Mutations in a helical minibinder against an Up-regulated in Daf-2 domain-containing protein

A loop tryptophan is the landmark of this site on the Up-regulated in Daf-2 domain-containing protein from Clonostachys. The site also takes in a loop rich in glycine and threonine, several basic side chains and a strand bearing a tyrosine. The binder is a 77-residue minibinder that meets the target with two helices. All structures and outcomes here reflect a predictive model's view of the interface, and none is a laboratory measurement.

Target sequence: MHAKYLSTLLLAVSRSATAFVTGTRAVSTVSSVAPVLEARWPWTVNKRTAQAVVENQTGKTIYGVGLVHKYSDNYVNSEDWPELAHGETSDPAVTVNYHTGDLTTGRDWWLVTWLGDDGKSVIYTDPNNGRCWIDQLEQAATKILPKIAAAIAKAQLKVPGASKLVKQITKELLKPLMNKAETCGYKQHILRDDDRNSRVTIVLKKGGEVVIKSTTGISYTVWKSKPLE

Starting binder sequence: NEREQLQLLLKGAQNFDRYAQRELERVQQARAAAAQQPADTPAEESYARDLRDDDRLYKQKIRNVRGPIREIRRALQ

Mutations always refer to the binder. Each variant is built on, and compared with, the working design, which is the best design up to that point.

Binding is examined for the E2S variant, and the predicted result is parity with the working design. In helix 1, E2 rests against target L6, whereas serine finds no lasting partner. That contact appears dispensable, and the starting sequence is retained.

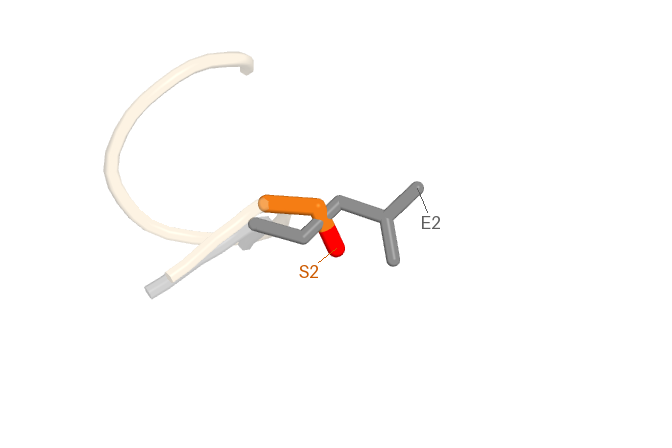
E2S, with the old side chain gray and the new one orange; target residues are blue in these close-ups, but none is near enough to appear here. Throughout, dashed lines are the polar contacts of just the one model drawn; the text counts only contacts that most of the models share.

The E2Q/S46F/K61R/P68W variant is judged strongly destabilizing for predicted binding and is dropped. It yields no reliable pose, so its contacts cannot be read. Two of the replaced helix 2 residues are hydrogen-bonding anchors: S46 engages target K187 and the Y220 backbone, and K61 engages the backbone of target G101, D102 and T104. Larger side chains may not fit there, but no single mutation can be blamed.

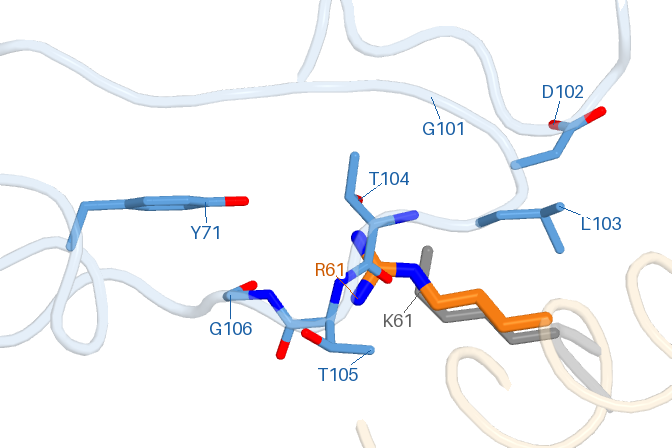
K61R laid onto the earlier pose, beside target Y71 and the loop from G101 to G106.

In a word, I72K is predicted to be neutral. Near the end of helix 2, I72 has no stable partner, while lysine lies against target W41 in a shifted pose. The added contact brings no evident benefit, and isoleucine stays.

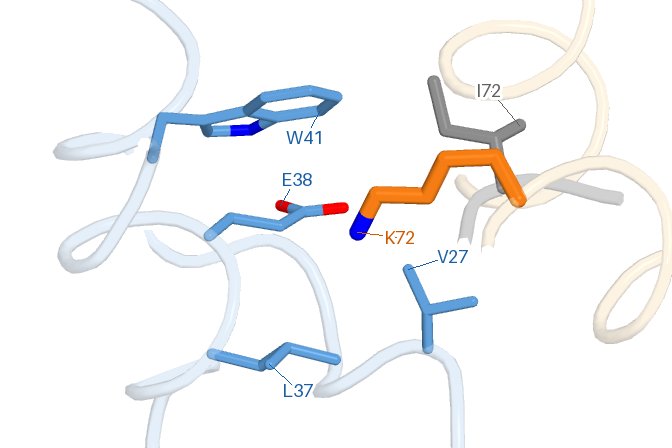
I72K near target V27, L37, E38 and W41.

For D54N, the predicted result is a gain over the working design. In the middle of helix 2, D54 forms a salt bridge with target R107 and a hydrogen bond with target Q188. Asparagine hydrogen-bonds to both and packs against R107, while binder Y47 gains contact with target G130. An amide can both donate and accept hydrogen bonds and costs less to desolvate than a carboxylate, which may outweigh the lost charge pair. D54N is carried forward.

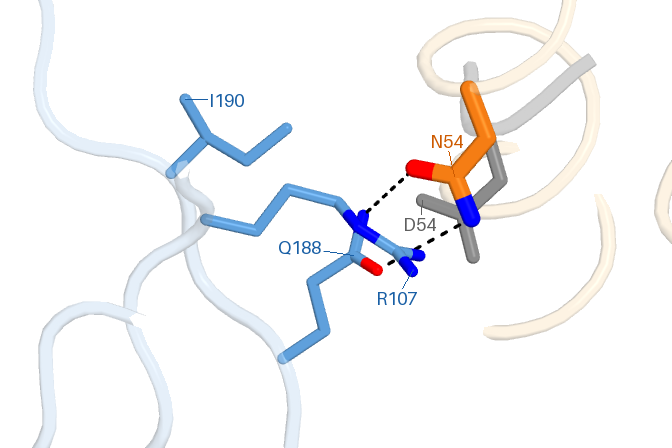
D54N with target R107, Q188 and I190.

The verdict on Y19H/P42R/E71F is that it stabilizes the modelled complex. In helix 1, H19 keeps the tyrosine's packing on target T105 and adds a hydrogen bond to it. Early in helix 2, R42 keeps the proline's contact with target Y220 and forms a salt bridge with target E209, albeit near the like charge of target K205. F71 trades a salt bridge with target R40 for nonpolar contacts with target V33, V36, L37 and W41. Each could contribute, and all three enter the working design.

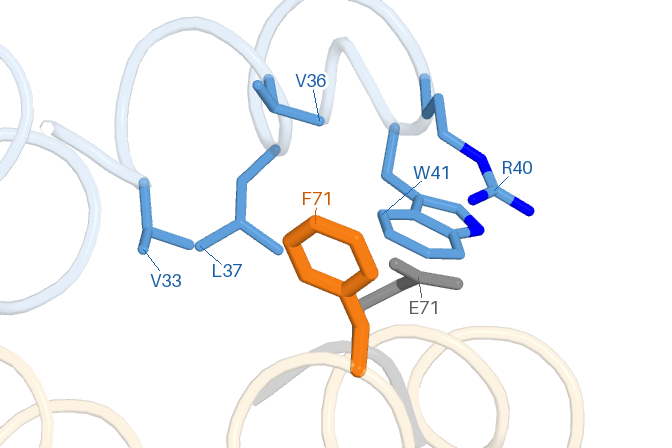
E71F among target V33, V36, L37, R40 and W41.

Q5H/L9V/Y58V/P68V comes out worse in the prediction and is not kept. V9 reaches target V30, and V68 adds target L103 to the proline's contacts with target W41 and W43. However, Y58 packs on and hydrogen-bonds to target T105 and R107, whereas valine only grazes R107. Binder H19 also loses T105, and F16 loses L103. Weaker coverage of this loop plausibly outweighs the new contacts.

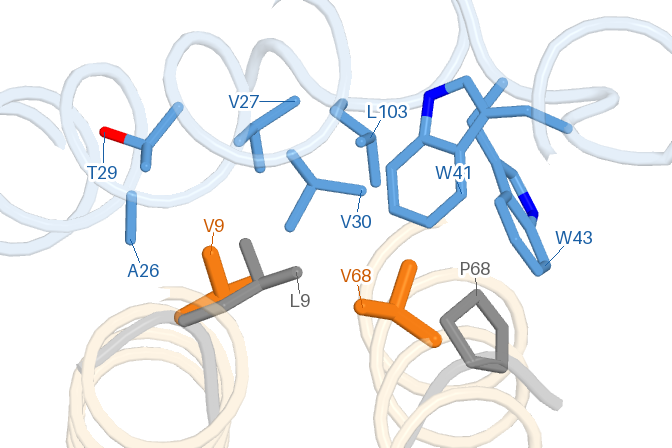
L9V and P68V with target A26, V27, T29, V30, W41, W43 and L103.

Testing E2N/D53E/L57H/P68L gives a predicted gain over the working design. N2 has no persistent contact, and E53 preserves the aspartate's salt bridge with target R192. Where L57 only packs on target R107, histidine also hydrogen-bonds to it, packs on target T105 and bonds to the T105 backbone. L68 rests on target W43, giving up W41, and should suit a helix better than proline. In the shifted pose, binder F16 gains target T104 and V65 gains target L103, though E23 loses a salt bridge to R107. The credit cannot be divided, and all four mutations are adopted.

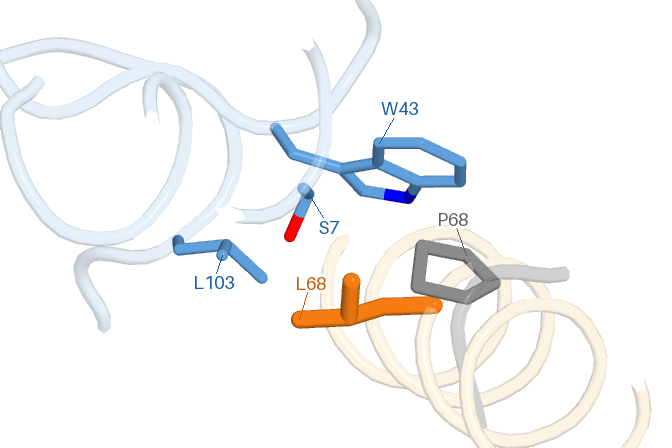
P68L near target S7, W43 and L103.

N64F is classed as destabilizing for predicted binding. N64, in helix 2, hydrogen-bonds to the backbone of target D102 and, through its own backbone, to target W43. Phenylalanine packs on target D102 and L103 but makes neither bond, and binder K61 loses its packing on target T104 and T105. Nonpolar bulk seems a poor substitute for these polar links, so asparagine remains.

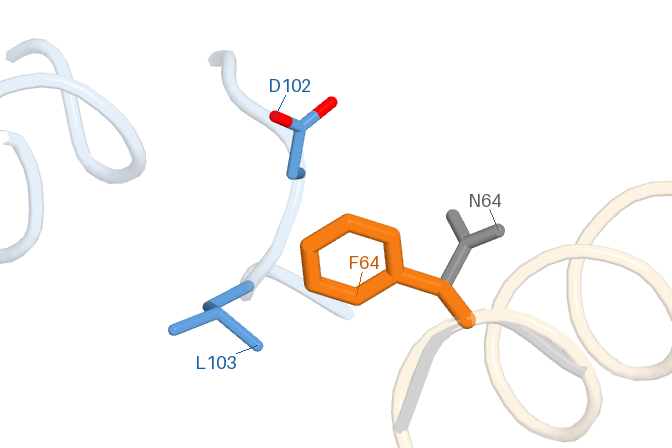
N64F beside target D102 and L103.

D50Y is, in short, much worse by prediction. In helix 2, D50 pairs with target K187 and packs on target Q188. Tyrosine keeps only the packing, and binder H19 loses its hydrogen bond to target T105. Since the mutation is made alone, it suggests that a compact acidic side chain matters opposite K187. D50 is retained.

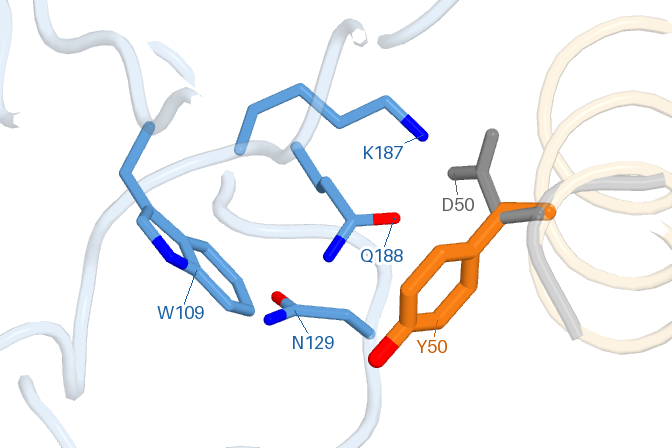
D50Y with target W109, N129, K187 and Q188.

With L9I/R42P/Y58L/F71L, the computed result is a large loss relative to the working design. P42 still touches target Y220 but gives up the hydrogen bond to it and the salt bridge to target E209. L58 keeps contact with target T105, and I9 merely brushes target V13. F71, which now rests on target W43, becomes a leucine that scarcely reaches target W41. Binder H19 also leaves T105. The losses span the interface, and the variant is discarded.

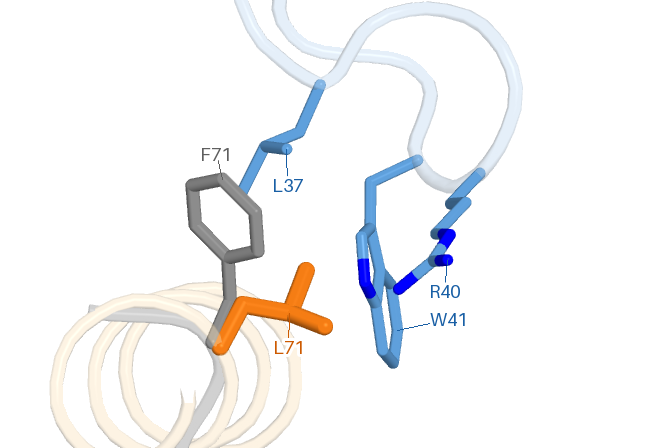
F71L near target L37, R40 and W41.

R42N/S46D/H57G is likewise assessed as strongly destabilizing in the model and is set aside. N42 reduces the salt bridge with target E209 to a hydrogen bond, while D46 forms a salt bridge with target K187 and keeps the bond to the target Y220 backbone. G57 loses all of the histidine's contacts with target T105 and R107, and glycine tends to weaken helices. That is a plausible cause, although it is not isolated.

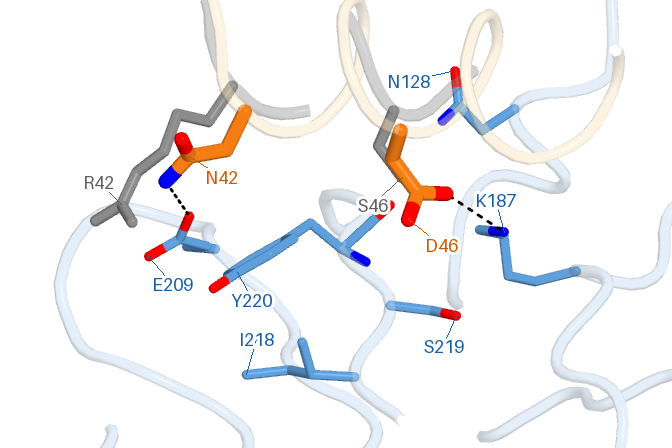
S46D and R42N with target N128, K187, E209, I218, S219 and Y220.

One word for the prediction on R42E/R49A/G67Y is worse. E42 still packs on target Y220 but cannot pair with the acidic target E209, and A49 loses the arginine's hydrogen bond to the backbone of target I218. Y67 reaches target W41 and W43, where glycine hardly touches W43, but binder N64 and F71 lose their hold on W43. The new ring apparently does not repay these losses, and the working design stands.

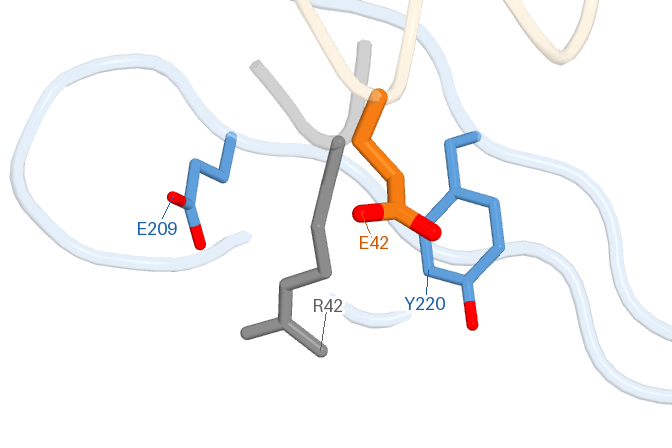
R42E beside target E209 and Y220.

Examination of E44T indicates parity in predicted binding. Both glutamate and threonine make only glancing contact with target N128, consistent with a peripheral position on helix 2. The mutation is not adopted.

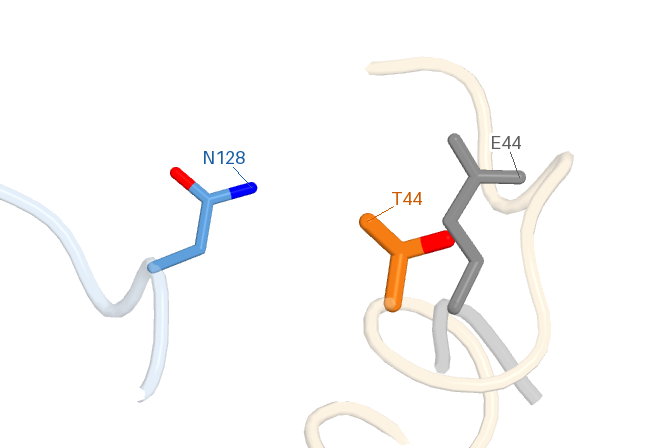
E44T beside target N128.

The R42P/Y58M/N64E/F71E variant is rated strongly destabilizing for computed binding and is dropped. P42 again forfeits the salt bridge with target E209, and M58 only skims target T105 and R107. E64 bonds to the backbone of target L103 but brings a negative charge close to target D102. E71 regains the salt bridge with target R40 and packs on W41 in place of W43. Binder H19 loses T105 as well, so several causes are possible.

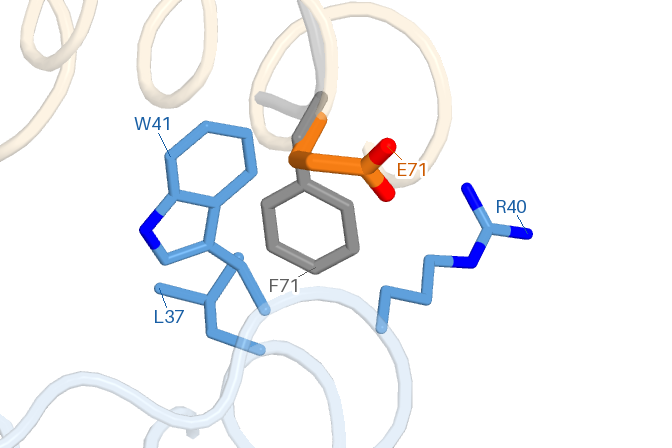
F71E with target L37, R40 and W41.

Put briefly, H19F/Y47R/G67S/L68D is predicted to be far worse. F19 cannot form the histidine's hydrogen bond and has little contact with target T105. R47 moves from target N129 to N128, and S67 grazes target R40. D68 hydrogen-bonds to target W41 but abandons W43, while binder F16 loses target L103 and T104. The new polar contacts seem not to replace the lost packing, and none of the mutations is kept.

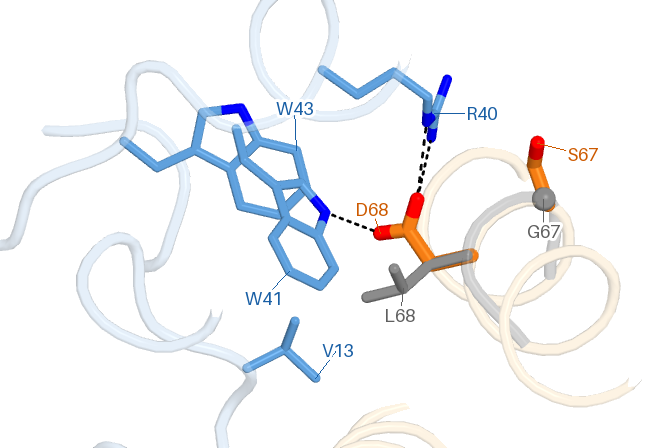
L68D and G67S near target V13, R40, W41 and W43.

For F16L/A43S/D50Y, the modelled result is a large loss against the working design. In helix 1, L16 retains target L103 and T105 but not T104, and S43 packs on target T221 as alanine does. Y50 again lacks the salt bridge with target K187. D50Y alone produces a large predicted loss, so this discarded variant says little about the other two mutations.

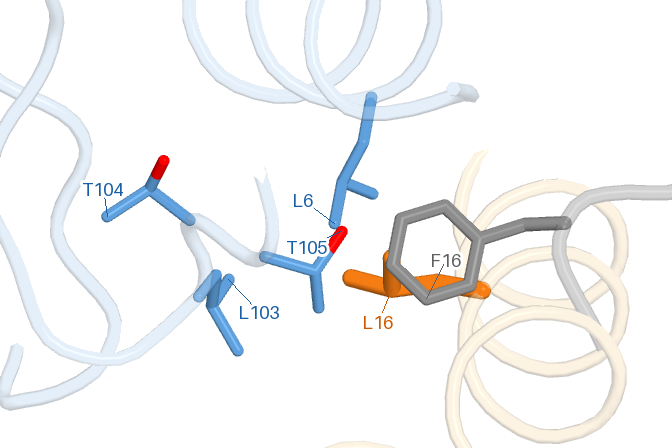
F16L with target L6, L103, T104 and T105.

Q5M/Y47I/N64D receives a destabilizing verdict for predicted binding and is not retained. M5 gains contact with target L6, but I47 loses the tyrosine's packing on target N129. D64 makes neither of the asparagine's hydrogen bonds and only brushes target W43, perhaps because target D102 repels it. Binder F16 also loses target L103 and T104.

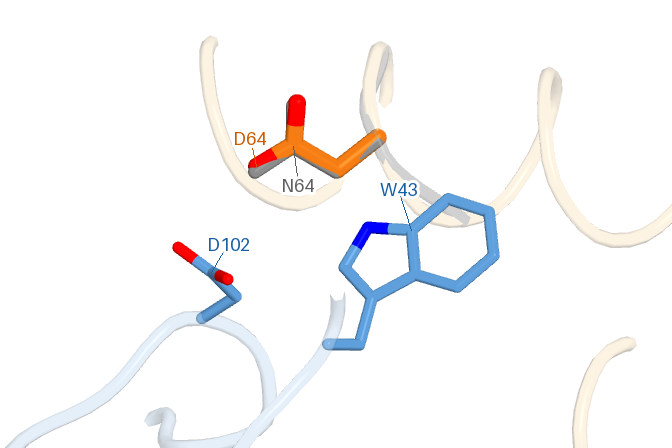
N64D near target W43 and D102.

The best design overall carries E2N/Y19H/P42R/D53E/D54N/L57H/P68L/E71F. It is predicted to bind far better than the starting design, and its interface is modelled with confidence.

Final binder sequence: NNREQLQLLLKGAQNFDRHAQRELERVQQARAAAAQQPADTRAEESYARDLRENDRHYKQKIRNVRGLIRFIRRALQ

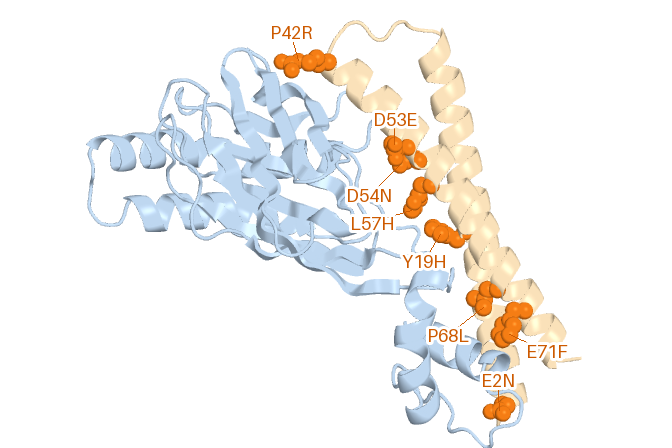
The final complex, with the target pale blue, the binder pale orange and the side chains that differ from the start shown as orange spheres.

The predictions favor a binder that covers the target loop from G101 to R107 with both packing and hydrogen bonds. Binder F16, Y58 and V65 supply the packing, while H19, H57, K61 and N64 supply polar groups. Single mutations give the firmest guidance: an aspartate at binder position 50 opposite target K187, a neutral amide at 54 between target R107 and Q188, and asparagine over phenylalanine at 64.

With less certainty, because the evidence comes from combined mutations, the predictions favor arginine at binder position 42 facing target E209 and Y220, and nonpolar L68 and F71 against target W43. Binder S46 and R49 hydrogen-bond to the backbone of the target strand, and an acid at 53 pairs with target R192. Binder positions 2, 44 and 72 tolerate the single changes tried. The changes to avoid are bulky rings at 50 or 64 and, more tentatively, acids at 64 near target D102 and side chains at 57 or 58 too small to cover target T105.